# Nanobody replacements against a MaoC-like protein

The surface this nanobody covers is built mostly from β-strands, with a short loop and a helix at its edge, and it mixes acidic and basic side chains. It belongs to a MaoC-like domain-containing protein from Alcaligenaceae. All structures and outcomes here are computed predictions, not measurements.

Target: MSEIYIYERFTPDTLLGEWQETLDSKLHAQWNEMFGDHPSDGAARAAGLAVACMMRAYLGVVSPRPPGNIHARQEMTLHNLPELGEVIRSRVWCRDKEMRRERRHLTIEVIGSGHENRPLYTGRMALIWAR

Starting binder: QVQLVESGGALVQPGGSLRLSCAASGFTISSFKMRWYRQAPGKEREWVAGISARGGTISYEDSVKGRFTISRDDARNTVYLQMNSLKPEDTAVYYCAAANDPWANTGPYTVYWGQGTQVTVSS

Predicted starting complex, target first:
Amino acid sequence: MSEIYIYERFTPDTLLGEWQETLDSKLHAQWNEMFGDHPSDGAARAAGLAVACMMRAYLGVVSPRPPGNIHARQEMTLHNLPELGEVIRSRVWCRDKEMRRERRHLTIEVIGSGHENRPLYTGRMALIWAR
Amino acid sequence: QVQLVESGGALVQPGGSLRLSCAASGFTISSFKMRWYRQAPGKEREWVAGISARGGTISYEDSVKGRFTISRDDARNTVYLQMNSLKPEDTAVYYCAAANDPWANTGPYTVYWGQGTQVTVSS
């Protein structure tokens, strides 16, 4: 039974969980429809895919969440492009929690890797946690 | 070589006190958040206390609040955990960790871990 991820439940530098998904042809095709197949679109496609993977992993692992959380900022680093058919393993970490001016600040980092731990992306989210 | 070395763990009776030290070498702790964690046998590591870079923010896990005090001496490159009113439930290996600010423009997120020091609270 999953309890709600209230702020007290987070521990800095703790692995919260893993999320896996495969870059299948359907997902790849849906993405191409948004950005087109022009060669200059490749970087935008990769960045958007990585953000989507990060968000799915975070939402899937840190579940359920209280309503009213704020996504204050994010950073994304791309290391390698995922290949069609690659299983993307996303590890979701709590990196920091700090009370600032009575707001519950939380830093989540998601590290995505492919086959043989090939690095794909590192994403960070600064969140303000509702409760 | 980067190293964090904890010391001060011992066997003590309930109600007793201990002071743990964590000495850093190979880097300076001044720009790092410093944290203490503990791990009892068969349990997951849990966070105990944290102190921000330069000491502006201090926080404790609820079960140790009021009994434990974290402090830092950046000139000696050392962080401390004063543990008072010790209980059998405090028995664990205690670990020191140093983490940089993930939002600072200083490169990738980095965490250094110590090897641990055993604290045993028993009659």

Numbering runs sequentially along each chain and follows no antibody scheme. Each mutant is made from the baseline, the best design so far, and compared with it.

## K33Q/P108G

Predicted affinity for K33Q/P108G falls sharply. Binder K33, in CDR1, forms salt bridges with target D96 and E98, while binder P108, in CDR3, only grazes target R124. The mutant has no reliable pose. Lost charge pairing and a looser loop are both plausible causes.

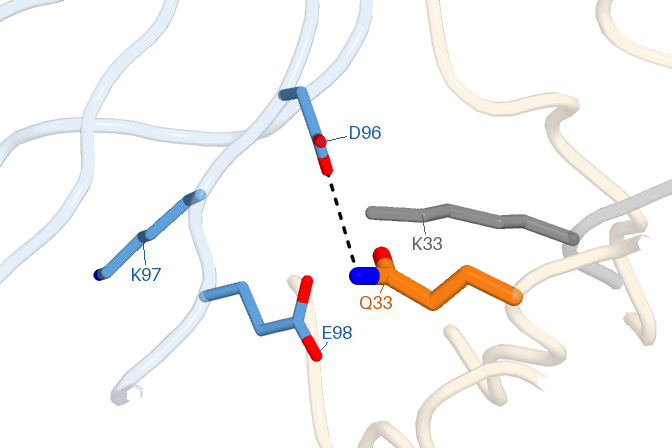
K33Q beside target D96, K97 and E98, with the old side chain gray, the new one orange and target residues blue. Each close-up shows one of several predicted models, with close polar atoms joined by dashes; the description keeps to bonds found in a majority of the models.

## A99Y/P108Q

As a variant of the baseline, A99Y/P108Q is predicted to bind far more weakly. These CDR3 positions start with only marginal contact, A99 with target D13 and P108 with target R124. The mutant cannot be placed with confidence, and such faint contacts do not explain the loss.

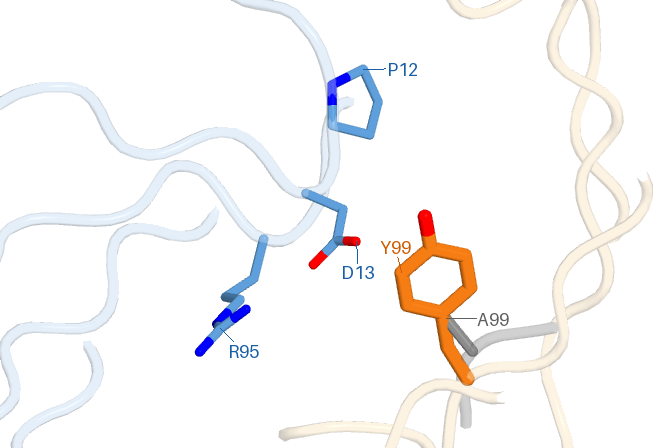
A99Y near target P12, D13 and R95.

## K33T/Y109P

When K33T/Y109P is applied, binding is expected to weaken. Threonine cannot reproduce the salt bridges of binder K33. Binder Y109, in CDR3, rests against target D13 and R95, hydrogen-bonding to the former and to the backbone of the latter. Proline lacks its reach and hydroxyl, but the new pose is uncertain and either replacement could be responsible.

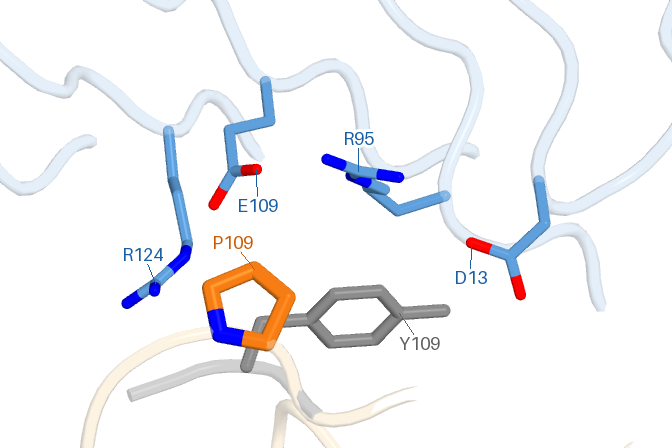
Y109P laid onto the earlier pose, with target D13, R95, E109 and R124.

## T57N/N100T/T106S

T57N/N100T/T106S is evaluated: it is predicted to bind more strongly and becomes the baseline. In CDR2, N57 keeps the hydrogen bond and packing that threonine has with target E98. CDR3 positions 100 and 106 make no lasting contact before or after, and binder R35 loses its salt bridge to target D13. The contacts leave this gain unexplained.

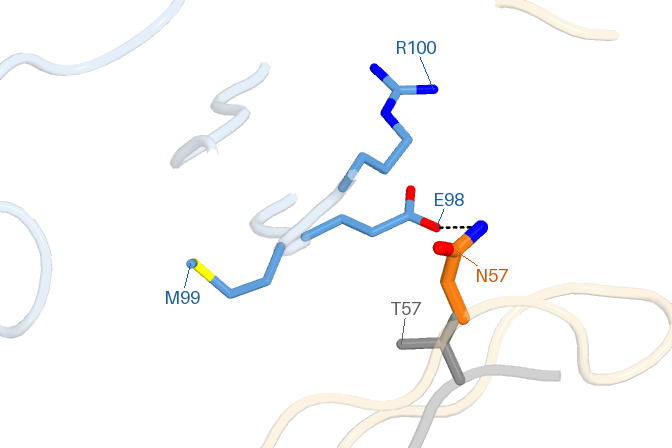
T57N beside target E98, M99 and R100.

## Y109I

Predicted affinity for Y109I drops steeply. Binder Y109 lies against target D13 and R95 and hydrogen-bonds to the R95 backbone. Isoleucine is shorter and has no hydroxyl, which may matter in this baseline, though no dependable pose is available to confirm it.

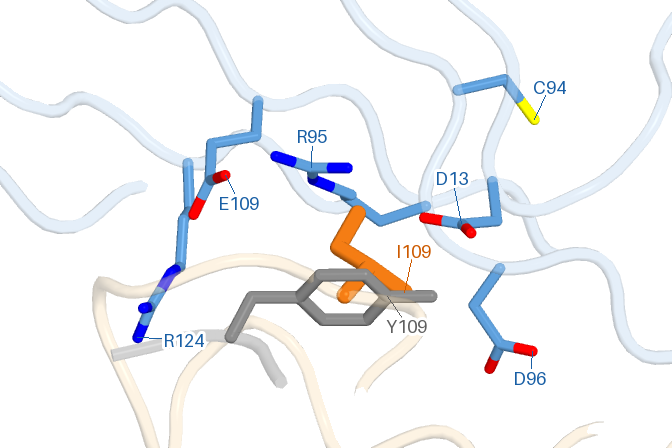
Y109I laid onto the earlier pose, near target D13, R95 and R124.

## S52R/Y109K

Relative to the baseline, S52R/Y109K is a weaker predicted binder. In CDR2, R52 turns a glancing contact with target E98 into packing and a salt bridge, but sits near target R100. Binder K109 loses the tyrosine's contacts and approaches target R124.

Binder R35 regains its bridge to target D13, yet binder K33 loses packing against target D96, and binder P102 and G107 lose contacts with target R124. Repulsion from the two target arginines may help outweigh the new pairings.

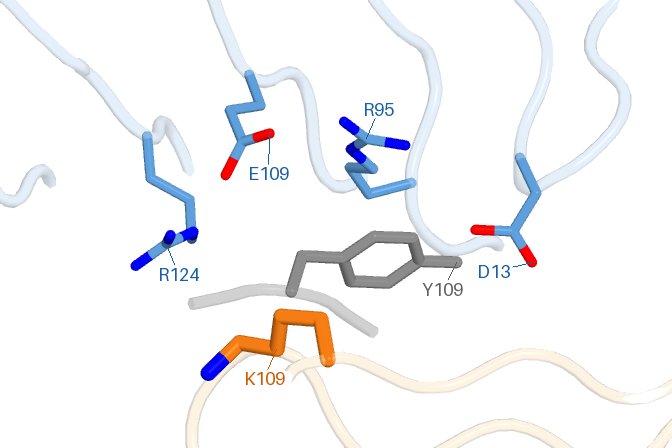
Y109K among target D13, R95, E109 and R124.

## W103F/Y109R

With W103F/Y109R applied, modelled binding weakens. Binder W103, in CDR3, lies across target R73, Q74, E75, T107, R124, M125 and A126. Phenylalanine keeps most of that packing but loses target Q74 and a hydrogen bond to target T107.

Binder R109 retains the bond to the target R95 backbone and pairs with target D13, as does binder R35, but it brings positive charge close to R95. Target R124 gains a backbone hydrogen bond from binder N105 and loses packing with binder P102. The smaller ring, the repulsion or both could account for the decline.

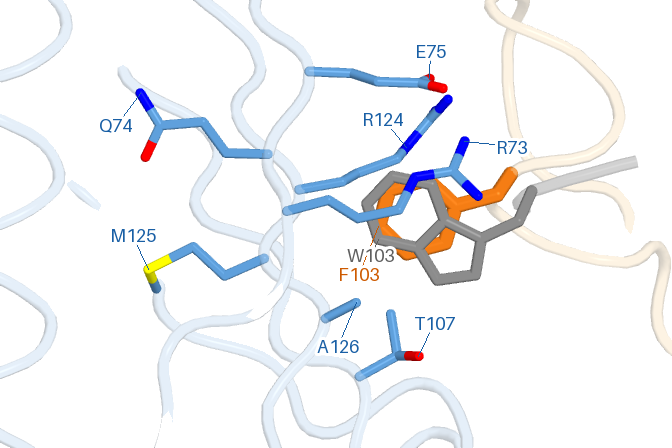
W103F against target R73, Q74, E75, T107 and R124 to A126.

## S59Y/P108L/Y109W

On evaluation, S59Y/P108L/Y109W is predicted to bind far more weakly than the baseline. Binder S59, in CDR2, hydrogen-bonds to the backbone of target M99, while binder P108 skims target R124 and Y109 meets target D13 and R95. All three side chains grow, so crowding is possible, but no trustworthy pose emerges.

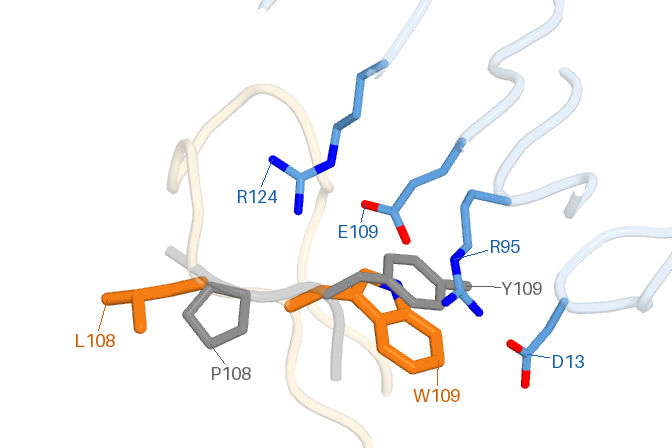
Y109W and P108L near target D13, R95, E109 and R124.

## N57Y/G107Y/V111Y

Computed affinity for N57Y/G107Y/V111Y goes down by a wide margin. In the baseline, N57 hydrogen-bonds to target E98, the G107 backbone bonds to target R124, and V111 in CDR3 touches target D13. The mutant's placement is unresolved. These close contacts may leave too little room for aromatic rings.

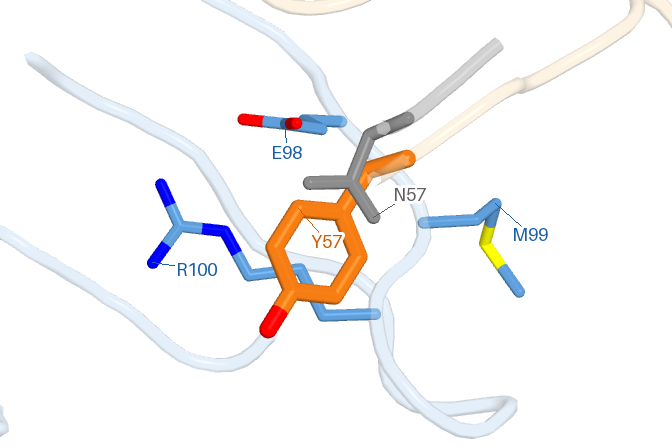
N57Y beside target E98, M99 and R100.

## G55D

As a variant of the baseline, G55D is a stronger predicted binder, and it is carried forward. Glycine at this CDR2 position makes no consistent contact, whereas aspartate forms a salt bridge with target R100.

Binder N57 also gains a hydrogen bond to the target M99 backbone, binder S59 settles against target E98, and the binder N105 backbone bonds to target R124. The new charge pair probably steadies CDR2 along this strand.

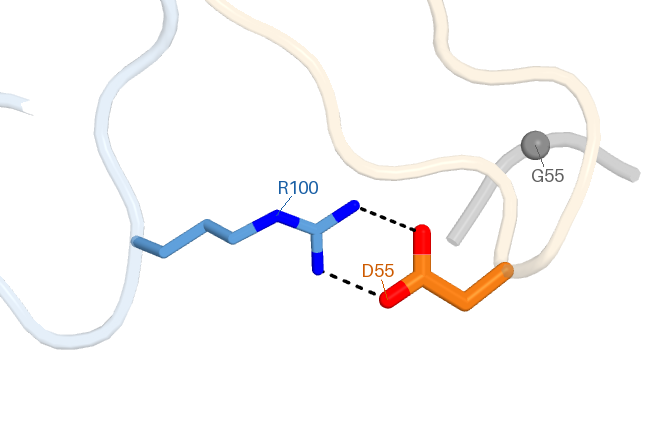
G55D and target R100, with the old binder laid onto the new pose.

## I58P/Y109I

When I58P/Y109I is applied, binding is expected to strengthen, so this mutant becomes the baseline. CDR2 position 58 only brushes target M99 before and after. Binder I109 gives up the tyrosine's hydrogen bond and its contact with target D13, lying instead against target R95 and R124. Target D13 now pairs with binder R35 and hydrogen-bonds to framework Y37, while binder P102 loses packing against target R124.

Y109I alone fares much worse on the earlier baseline, so its effect appears to depend on I58P, G55D or both.

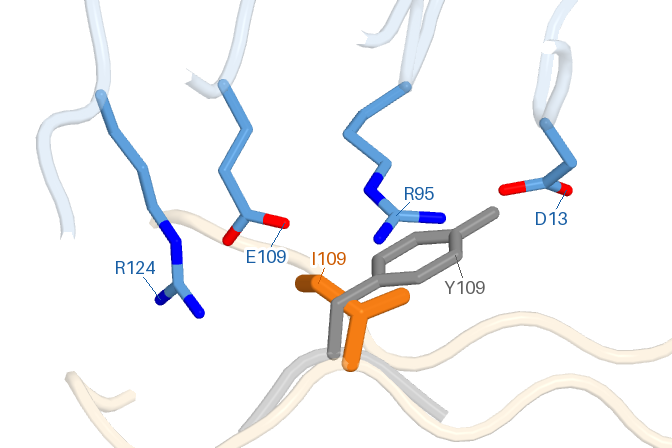
Y109I among target D13, R95, E109 and R124.

## D55S/A99P

D55S/A99P is evaluated, and its predicted binding is much weaker than the baseline's. Serine at binder position 55 escapes the like charge of target E98 but loses the bridge to target R100. Binder P99 loses alanine's faint touch on target D13. Binder Y37, N57 and S59 also shed contacts with target D13, R100 and E98, respectively. This fits a useful role for the aspartate, although the proline may contribute.

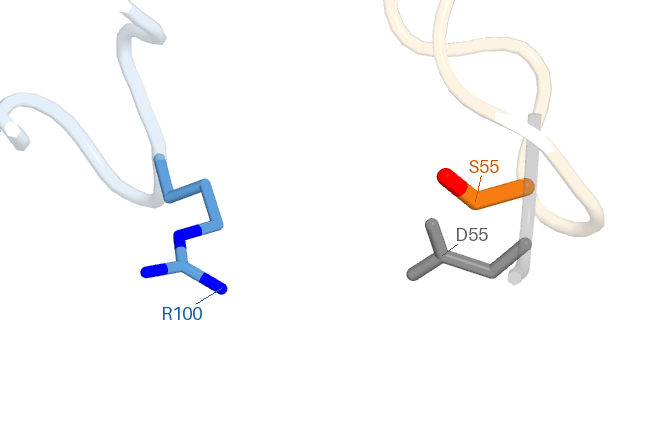
D55S beside target R100.

## R35F/S52L

Predicted affinity for R35F/S52L plunges. Binder R35, in CDR1, bridges target D13 and D96, rests on target P12 and hydrogen-bonds to the target R95 backbone. Binder S52 scarcely reaches target E98 and R100. Phenylalanine cannot supply arginine's polar contacts, a likely cost, but the pose is uncertain and S52L is not tested alone.

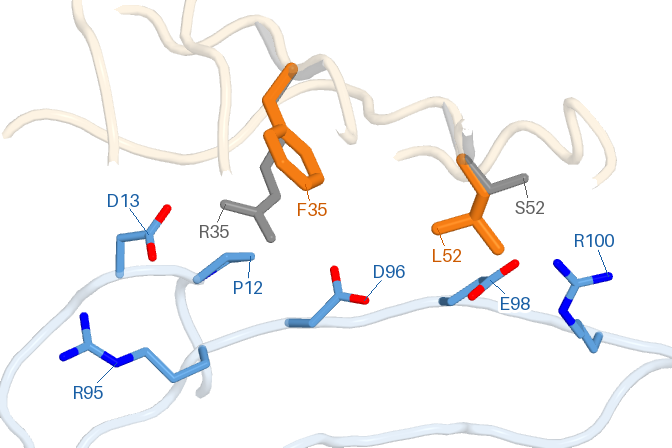
R35F and S52L laid onto the earlier pose, with target P12, D13, R95, D96, E98 and R100.

## S52H/W103K

Compared with the baseline, S52H/W103K is a far weaker predicted binder, with no reliable pose. Lysine replaces the broad ring of binder W103 with a flexible positive side chain, which target R73 and R124 may repel. The effect of histidine at the lightly contacting binder position 52 cannot be separated out.

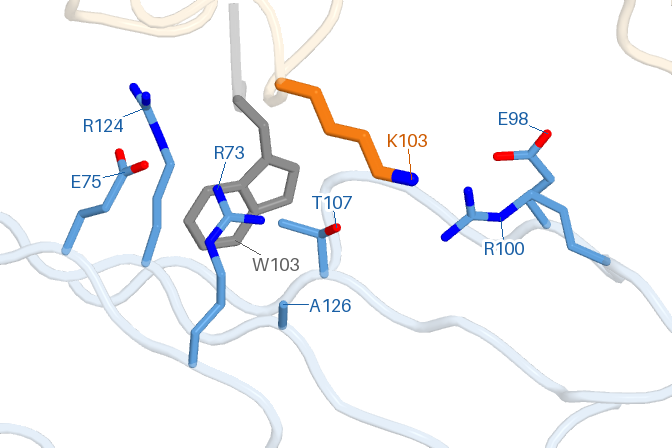
W103K near target R73, E75, T107, R124 and A126.

## P102Q

With P102Q applied, binding is expected to weaken greatly. Binder P102 sits against target T107, and its backbone hydrogen-bonds to target R124. The mutant finds no convincing placement. Proline's rigidity may hold CDR3 in the shape that presents neighbouring W103.

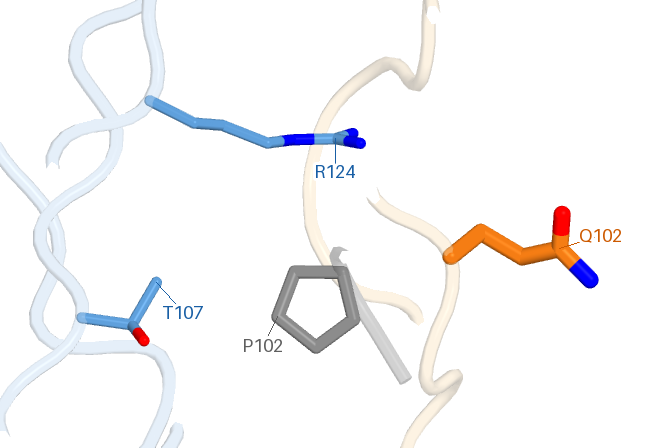
P102Q laid onto the earlier pose, with target T107 and R124.

## S59L/G107R

On evaluation, S59L/G107R is predicted to bind much more weakly than the baseline. Binder L59 touches target K97 and M99 but loses serine's packing against E98 and its bond to the M99 backbone. Binder R107 keeps glycine's backbone bond to target R124, while adding a like charge.

Binder D55 loses its bridge to target R100, and binder N57 loses its bond to target E98 and packing against R100. This suggests that CDR2 is displaced, though either replacement could cause it.

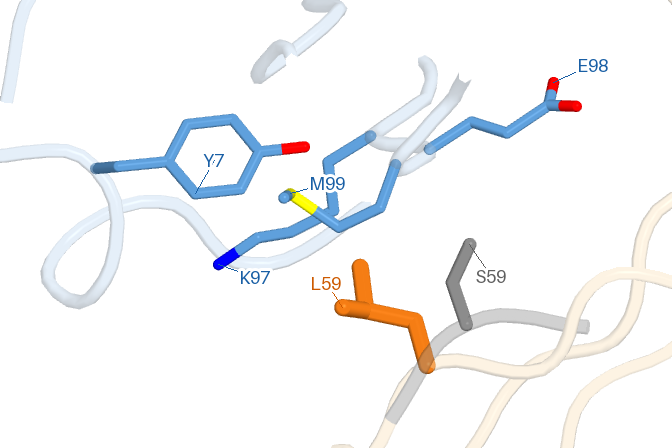
S59L beside target Y7, K97, E98 and M99.

## G55D/T57N/I58P/N100T/T106S/Y109I

The best design combines these six replacements. It is predicted to bind far more strongly than the starting nanobody, with a confidently modelled interface.

Final binder: QVQLVESGGALVQPGGSLRLSCAASGFTISSFKMRWYRQAPGKEREWVAGISARDGNPSYEDSVKGRFTISRDDARNTVYLQMNSLKPEDTAVYYCAAATDPWANSGPITVYWGQGTQVTVSS

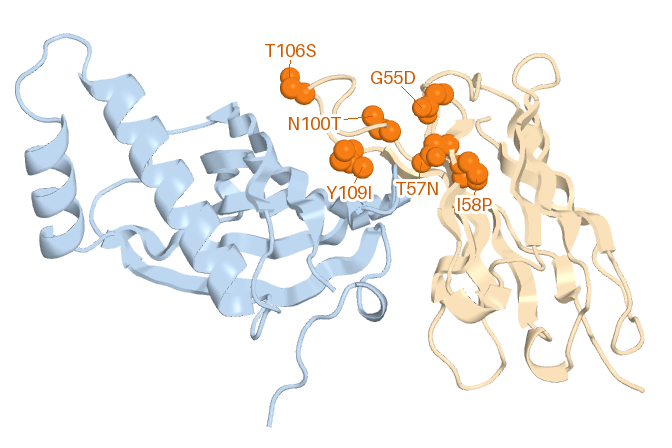
The whole final complex, with the target pale blue, the binder pale orange and side chains that differ from the start as orange spheres.

## What this target wants

The predictions favor charges matched to each patch of the surface. Basic binder K33 and R35 meet target D13, D96 and E98, and acidic binder D55 meets target R100. Small polar side chains at binder positions 57 and 59 hydrogen-bond along target E98 and M99, while the framework aromatics Y37 and W47 cover the target loop at T11 and P12.

In CDR3, they favor a rigid P102, the broad hydrogen-bonding ring of W103, and a backbone that can engage target R124. Binder position 109 suits tyrosine or, in the final background, isoleucine.

They disfavor removing the CDR1 charges, placing positive side chains beside target arginines, and adding bulk at binder positions 52, 57, 59, 99, 107, 108 or 111. These warnings rest on combined replacements, so the clearest evidence for individual residues supports adding D55 and keeping P102.